The site on D,D-heptose 1,7-bisphosphate phosphatase from Lentisphaerota posed a familiar chemical problem: nonpolar side chains lay among charged and polar groups, and a binder had to cover the former without leaving the latter deprived of both water and partners. Here a 64-residue minibinder was altered stepwise, and each variant was compared with the best design so far, the current lead. All the structures and effects described are model-based predictions, untested by experiment.

Target sequence: MKKAFFLDRDGVINMDVDYLHKPEDVVLCPGVGKAVRKINEAGYLAVVVSNQSGIARGMYTLREVKAVERKIRELLEPENARLDAFYYCPHYKDGSVPEFAVECACRKPKPGLLLNAIRDLGIDPSASFLIGDQLSDLRAGEEAGCKAVVMVTTGQGFRNLEKARAENRIVKSSLPEAVEYLLAL

Starting binder: MKRLAIQMFILKDGSKLLQVFDLDSKKERYYFVDKNGKMKELTKKEFLKILKKNDPEAYMIIIV

A model of the two together, with the target as the first chain:
């Protein structure tokens, strides 16, 4: 079976920009290329799991989400860093786009995106990790059976420091620090 | 004294970008600090532009 790092996108891979949908607005978080390459070199799949409620809210489309994905891959390519798969939840029950305004199993903190990746890619969750910038990310990772979950302070993470402390969460300043920590477990 | 969560990014030339979150008001502000310590407030767009150009190392700052 394979082992993976499950990674949130916004605030972990790219800097958090409200309703990011234009490739030219993509800014990678500091050190992401080095961190992803380290994941690759350690023999883990790098799997992105992202809530994209902007689709259900009518702010952008899945096509635009895919354009951002392509841009992220382009920015990582010169650093010899590979993201192996992307899983998106387009749903939000109070959204304005009827097709996506539904209650679902995939929107984090529910584990559906991770469970789909686990099934599709043959991943052992007990040998795998999740890194996110929100507590809902960490809860999804725990519910999916990840070995450990870590919050980074990029994106929304520093806004959630008090809550993370109250839940005894492991917090790192960046993706490189989170990856280094998890690989040493 | 305000309750702030601050993330500092140190650029290769010794200047800094600050991302400051006020824990009470929930407002977020951005600053550039030059090599001499002179501070200038940035828009989020300006902050991201400088960050993209420089790819700095991130640091976590303690809640005050």
């Amino acid at each position: 079976m394979k082992k993976a790092f499950f990674l949130d996108r916004d605030g972990v891979i790219n800097m958090d920009v409200d309703y990011l949908h234009k490739p030219e607005d993509v800014v990678l978080c500091p050190g992401v290329g080095k961190a992803v390459r380290k994941i690759n070199e350690a023999g883990y799949l790098a799997v992105v799991v992202s809530n994209q409620s902007g689709i259900a809210r009518g702010m952008y489309t899945l096509r635009e989400v895919k354009a951002v994905e392509r841009k992220i891959r382009e920015l990582l390519e010169p650093e010899n860093a590979r993201l192996d798969a992307f899983y998106y939840c387009p749903h939000y029950k109070d959204g304005s786009v009827p097709e996506f305004a539904v209650e679902c199993a995939c929107r984090k903190p529910k584990p559906g995106l991770l469970l789909n990746a686990i099934r599709d890619l043959g991943i052992d969750p007990s040998a795998s990790f999740l890194i996110g910038d929100q507590l809902s990310d960490l809860r999804a990772g725990e519910e999916a059976g990840c070995k450990a979950v870590v919050m980074v302070t990029t994106g929304q993470g520093f806004r959630n420091l008090e809550k993370a402390r109250a839940e005894n969460r492991i917090v790192k300043s960046s993706l490189p620090e989170a990856v280094e920590y998890l690989l040493a477990l | 004294m305000k309750r702030l969560a601050i993330q500092m990014f140190i650029l290769k030339d010794g200047s800094k970008l600050l991302q400051v979150f006020d824990l009470d008001s929930k407002k977020e502000r951005y600053y550039f600090v030059d090599k001499n310590g002179k501070m200038k407030e940035l828009t989020k767009k300006e902050f991201l532009k400088i960050l993209k150009k420089n790819d700095p190392e991130a640091y976590m700052i303690i809640i005050v």

At the start, the binder's strand residues Ala5, Gln19 and Phe21 gathered around the target's Phe158, while its helical Leu48 and Leu51 lay against target Met15. Binder Gln7 formed hydrogen bonds with target Thr153 and Ser173, and binder Arg3 and Glu28 made salt bridges with target Glu162 and Arg159, respectively.

The first step, tryptophan in place of the binder's Phe9, gave no real change in predicted affinity. Both rings reached from the first strand to target Pro30, and in the variant, binder Leu51 and Pro56 also settled against that proline. The larger ring and added contacts brought no evident benefit, so Phe9 stayed.

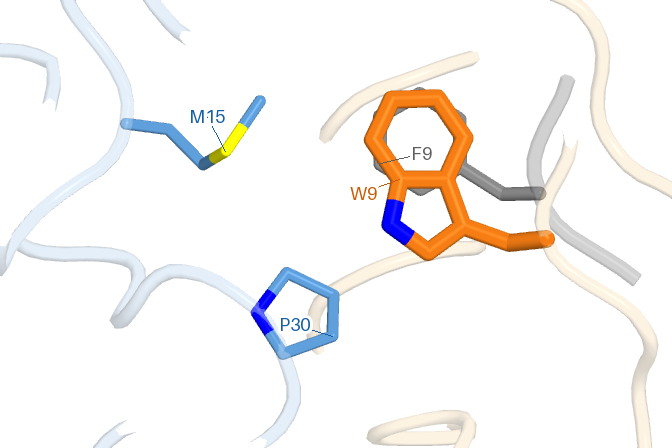
Tryptophan (orange) in place of binder Phe9 (gray), with target Met15 and Pro30 (blue). The close-ups each come from a single predicted structure, whose polar contacts are dashed; only those that persist from model to model count as bonds in the text.

Alanine in place of the binder's Pro56 rendered it more potent at binding, according to the prediction. The loop proline had only grazed target Pro30, whereas alanine rested against it. Binder Gln7 also gained packing with target Thr153, and the backbone of binder Ala58 formed a hydrogen bond to target Ser173. Proline restricts the backbone, so its removal may have let the loop seat better. This variant became the current lead.

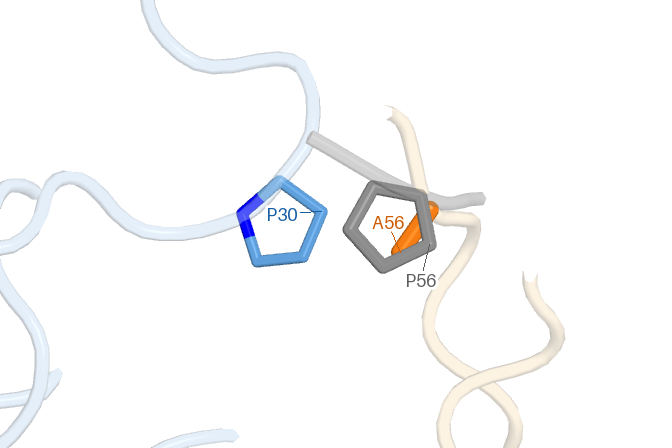
Alanine in place of binder Pro56, beside target Pro30.

Glycine in place of the binder's Ile6 was evaluated next, and its computed effect was neutral. Neither residue, in the first strand, did more than brush target Phe158. Elsewhere, binder Gln7 traded its contact with Phe158 for contacts with target Thr154, and the backbone hydrogen bond to target Ser173 passed from binder Ala58 to Met60. These exchanges may have balanced out, and Ile6 was retained.

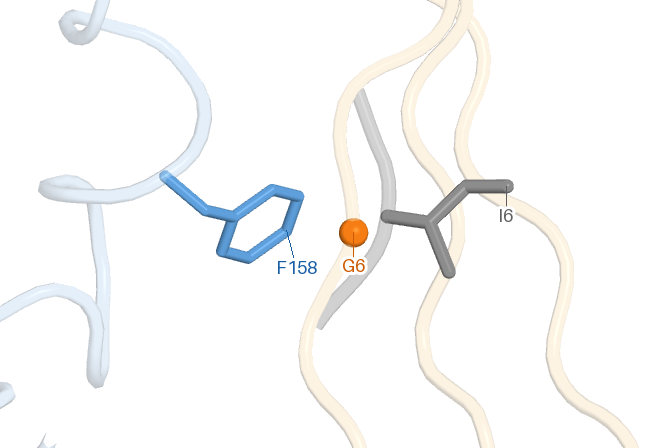
Glycine in place of binder Ile6, near target Phe158.

When introduced into the binder's fifth strand, lysine in place of Met60 impaired predicted binding. Methionine had lain across target Thr153 and Leu161, but lysine found no lasting contact. Neighbouring binder Ile61 now met Thr153, while binder Ala58 lost its hydrogen bond. A charged tip is costly to withdraw from water, which probably made lysine a poor match for this largely nonpolar patch. The replacement was dropped.

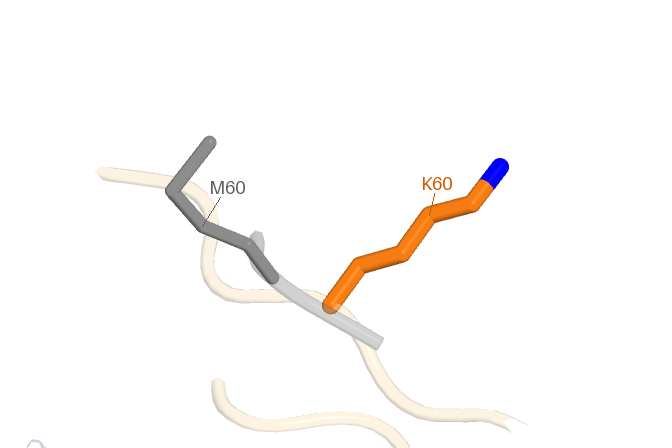
Lysine in place of binder Met60, with the earlier binder overlaid on the new pose.

With lysine in place of Arg3 and leucine in place of Phe21, the binder's modelled affinity was essentially unchanged. The loop arginine was by now only skimming target Glu162, and lysine made no stable contact. In the second strand, leucine covered target Phe158 and Arg159 as phenylalanine had, and the backbone of binder Lys26 gained a hydrogen bond to that arginine. An aromatic ring thus seemed dispensable at position 21, although the paired replacements left room for compensation. Neither was kept.

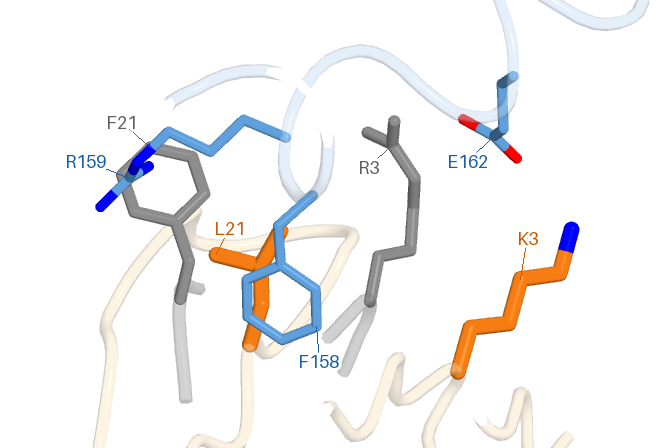
Lysine in place of binder Arg3 and leucine in place of Phe21, with target Phe158, Arg159 and Glu162.

The variant with tyrosine in place of the binder's Phe47 was predicted to bind worse. Phenylalanine had reached from the helix to target Met15; tyrosine did not hold that contact, and binder Gln7 also lost its packing against target Thr153. The added hydroxyl may have been hard to accommodate in nonpolar surroundings. The current lead stood.

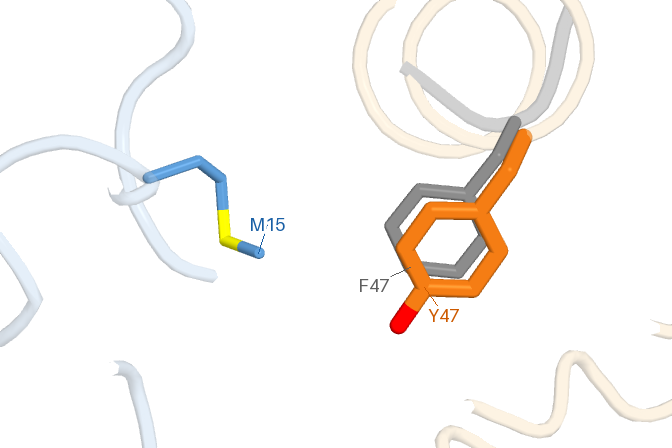
Tyrosine in place of binder Phe47, near target Met15.

Methionine in place of the binder's Ala56 brought a loss in predicted affinity. Both loop residues sat against target Pro30, and no other contact changed, so the contacts did not explain the loss. The loop may simply have suited a small side chain, and alanine remained.

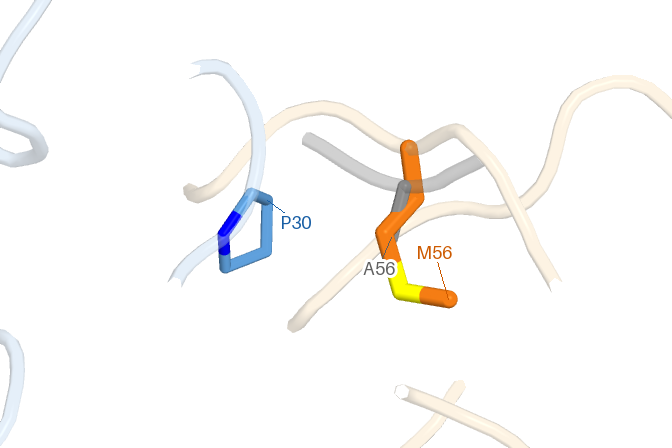
Methionine in place of binder Ala56, beside target Pro30.

Threonine in place of Ala58, in the fifth strand, left the binder neither more nor less potent in the model. Alanine's backbone hydrogen bond to target Ser173 disappeared, and threonine established nothing persistent in return. That bond apparently counted for little on its own. Ala58 was kept.

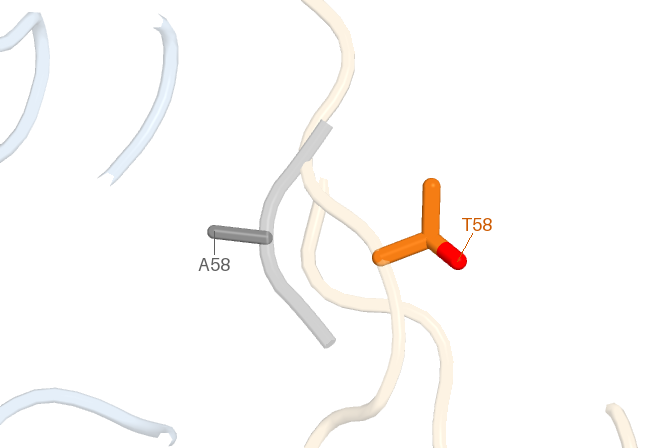
Threonine in place of binder Ala58, with the earlier binder superimposed on the new pose.

For arginine in place of the binder's Gln19, the prediction was neutral. Arginine preserved the second strand's contact with target Phe158 and added hydrogen bonds to the backbone of target Thr153, Thr154 and Gly155. Binder Gln7 gained contact with Thr154, but binder Met60 left target Leu161 and binder Ala58 lost its hydrogen bond. New hydrogen bonds replace bonds to water, so their net worth may have been small. The arginine was not adopted.

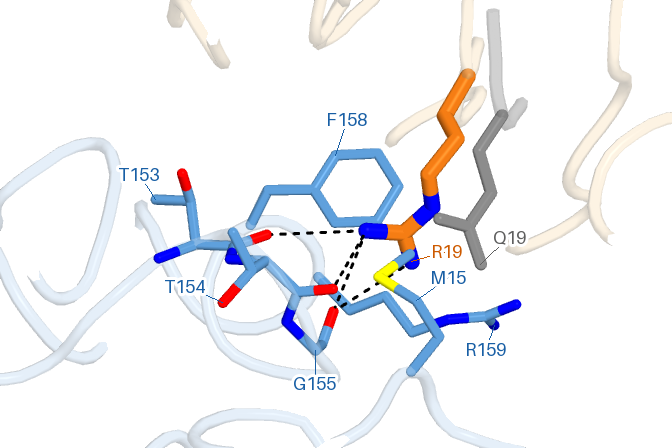
Arginine in place of binder Gln19, with target residues including Thr153, Thr154, Gly155 and Phe158.

Introducing lysine in place of the binder's Tyr59 improved predicted binding. Both residues, in the fifth strand, made only glancing contact with target Ser173. The one new feature was that binder Glu57 came close to target Glu177, a pairing of like charges that would ordinarily repel. The contacts therefore did not account for the gain. The variant, carrying Ala56 and Lys59, became the current lead.

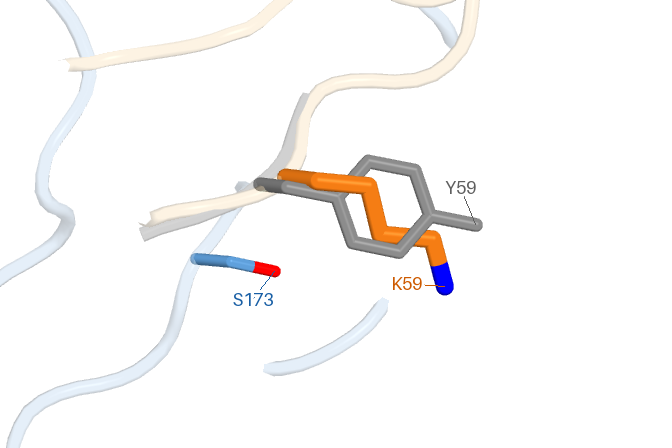
Lysine in place of binder Tyr59, near target Ser173.

With aspartate in place of the binder's Phe21, computed binding was severely impaired. Phenylalanine had covered target Phe158 and Arg159, while aspartate reached only Phe158, and binder Phe9 and Phe47 both lost target Met15. No salt bridge formed with the nearby arginine. Since leucine had been tolerated here, the likely fault was putting a short, charged group where nonpolar bulk was needed. Phe21 stayed.

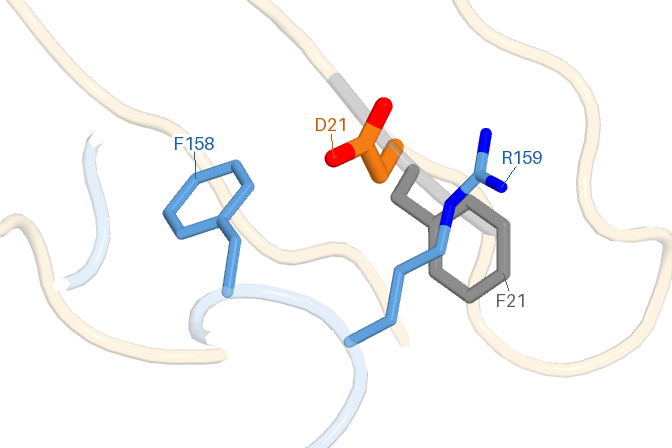
Aspartate in place of binder Phe21, with target Phe158 and Arg159.

The variant with leucine in place of the binder's Ala58 bound worse in the model. In the current lead, alanine only lightly touched the target, whereas leucine pressed against target Ser173 and Ser174. Binder Gln7 and Glu28 gained contacts too, and the two glutamates parted, but binder Ala56 came off target Pro30 and binder Phe47 off target Met15. The extra bulk may have shifted the binder in a way that the smaller threonine had not. Leucine was set aside.

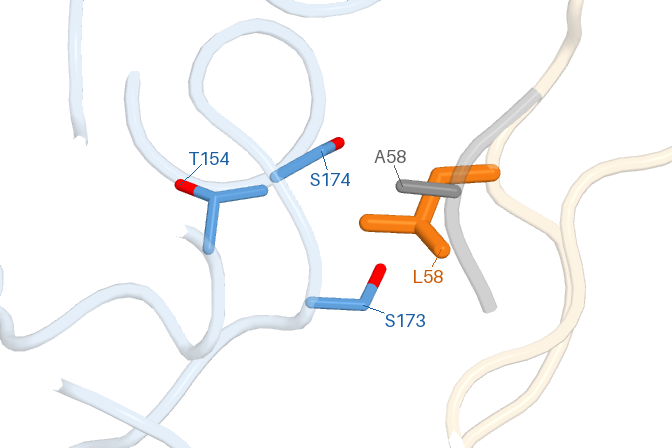
Leucine in place of binder Ala58, with target Thr154, Ser173 and Ser174.

Leucine in place of the binder's Phe47 produced no appreciable change in expected affinity. This helix position lost target Met15, binder Met60 lost target Leu161, and binder Lys44 approached the like-charged target Arg159. Because leucine gave up Met15 without penalty, tyrosine's earlier setback probably had some cause beyond that missing contact. The current lead kept Phe47.

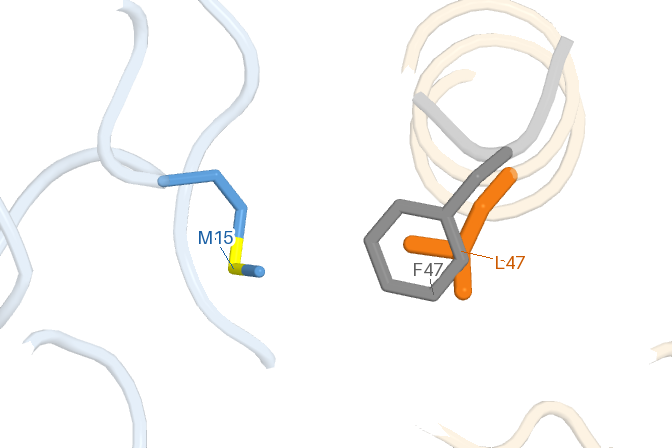
Leucine in place of binder Phe47, near target Met15.

Asparagine in place of Gln7, together with isoleucine in place of Leu23, made the binder less potent by prediction. In the first strand, asparagine kept glutamine's hydrogen bond to target Thr153 and its contact with target Phe158, but exchanged packing against Thr153 for a bond to its backbone. In the loop, leucine had grazed target Arg159, whereas isoleucine leaned on target Glu162. Binder Glu28 gained target Phe158, and binder Phe47 lost target Met15. The decline could not be assigned to either replacement alone, and both were discarded.

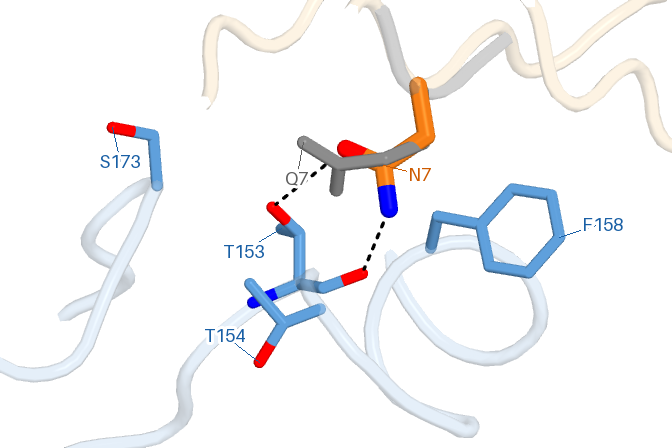
Asparagine in place of binder Gln7, with target Thr153, Thr154, Phe158 and Ser173.

Leucine in place of the binder's Ile62 was assessed, and its modelled effect on binding was neutral. Both isomers extended from the fifth strand onto target Leu161, suggesting that the position of the branch mattered little. The current lead was unchanged.

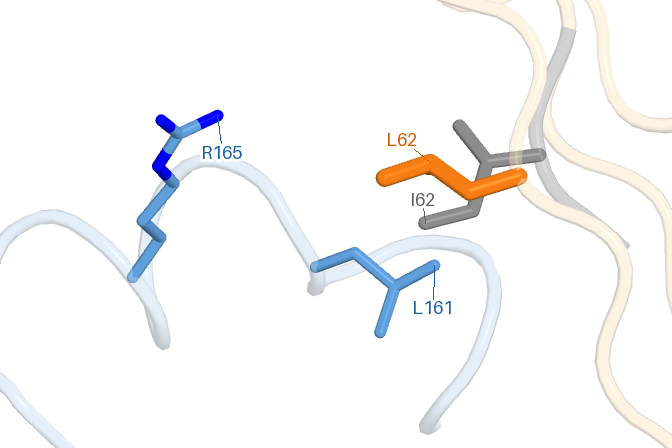
Leucine in place of binder Ile62, with target Leu161 and Arg165.

When introduced into the binder together, phenylalanine in place of Met60 and leucine in place of Ile62 improved predicted binding. Phenylalanine kept methionine's contacts with target Thr153 and Leu161 and extended to Val171 and Ser173, while leucine added target Arg165 to Leu161. Binder Gln7, Glu28 and Ala58 gained packing with target Thr154, Phe158 and Ser173, respectively, although binder Phe47 left target Met15. Leucine alone had been neutral, which pointed to the broad ring filling this patch more fully, either by itself or with leucine's help. Both replacements were carried forward.

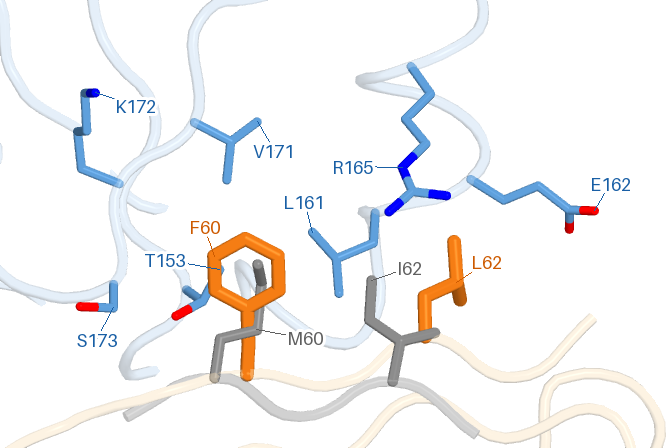
Phenylalanine in place of binder Met60 and leucine in place of Ile62, with target residues including Thr153, Leu161, Arg165, Val171 and Ser173.

That variant was the best overall. It carried Ala56, Lys59, Phe60 and Leu62, had a confidently modelled interface, and was predicted to bind far better than the starting design.

Final binder: MKRLAIQMFILKDGSKLLQVFDLDSKKERYYFVDKNGKMKELTKKEFLKILKKNDAEAKFILIV

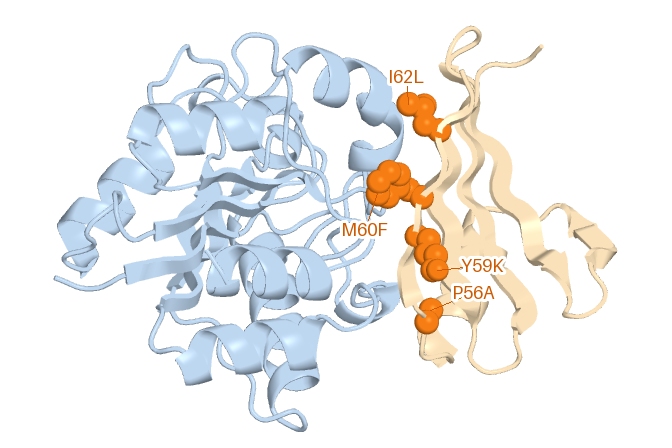
The final complex, with the target in pale blue, the binder in pale orange and the side chains that differ from the start as orange spheres.

Taken together, the predictions favored nonpolar cover over three parts of the target. Around target Phe158 and Arg159, they favored a sizeable hydrophobic side chain at binder position 21, supported by Ala5, Gln19 and the salt bridge from Glu28. Across target Thr153, Leu161, Arg165 and Val171, they favored the binder's aromatic Phe60 paired with Leu62, while its Gln7 supplied a hydrogen bond. At target Met15 and Pro30, binder Phe9, Leu48 and Leu51 provided the packing, and a small alanine served best at position 56. Lysine was also preferred to tyrosine at position 59, for reasons the contacts did not reveal.

The predictions disfavored charge at the binder's packing positions, above all aspartate at 21 but also lysine at 60, along with methionine at 56, leucine at 58 and tyrosine at 47. Extra contacts or hydrogen bonds were, by themselves, no assurance of stronger predicted binding.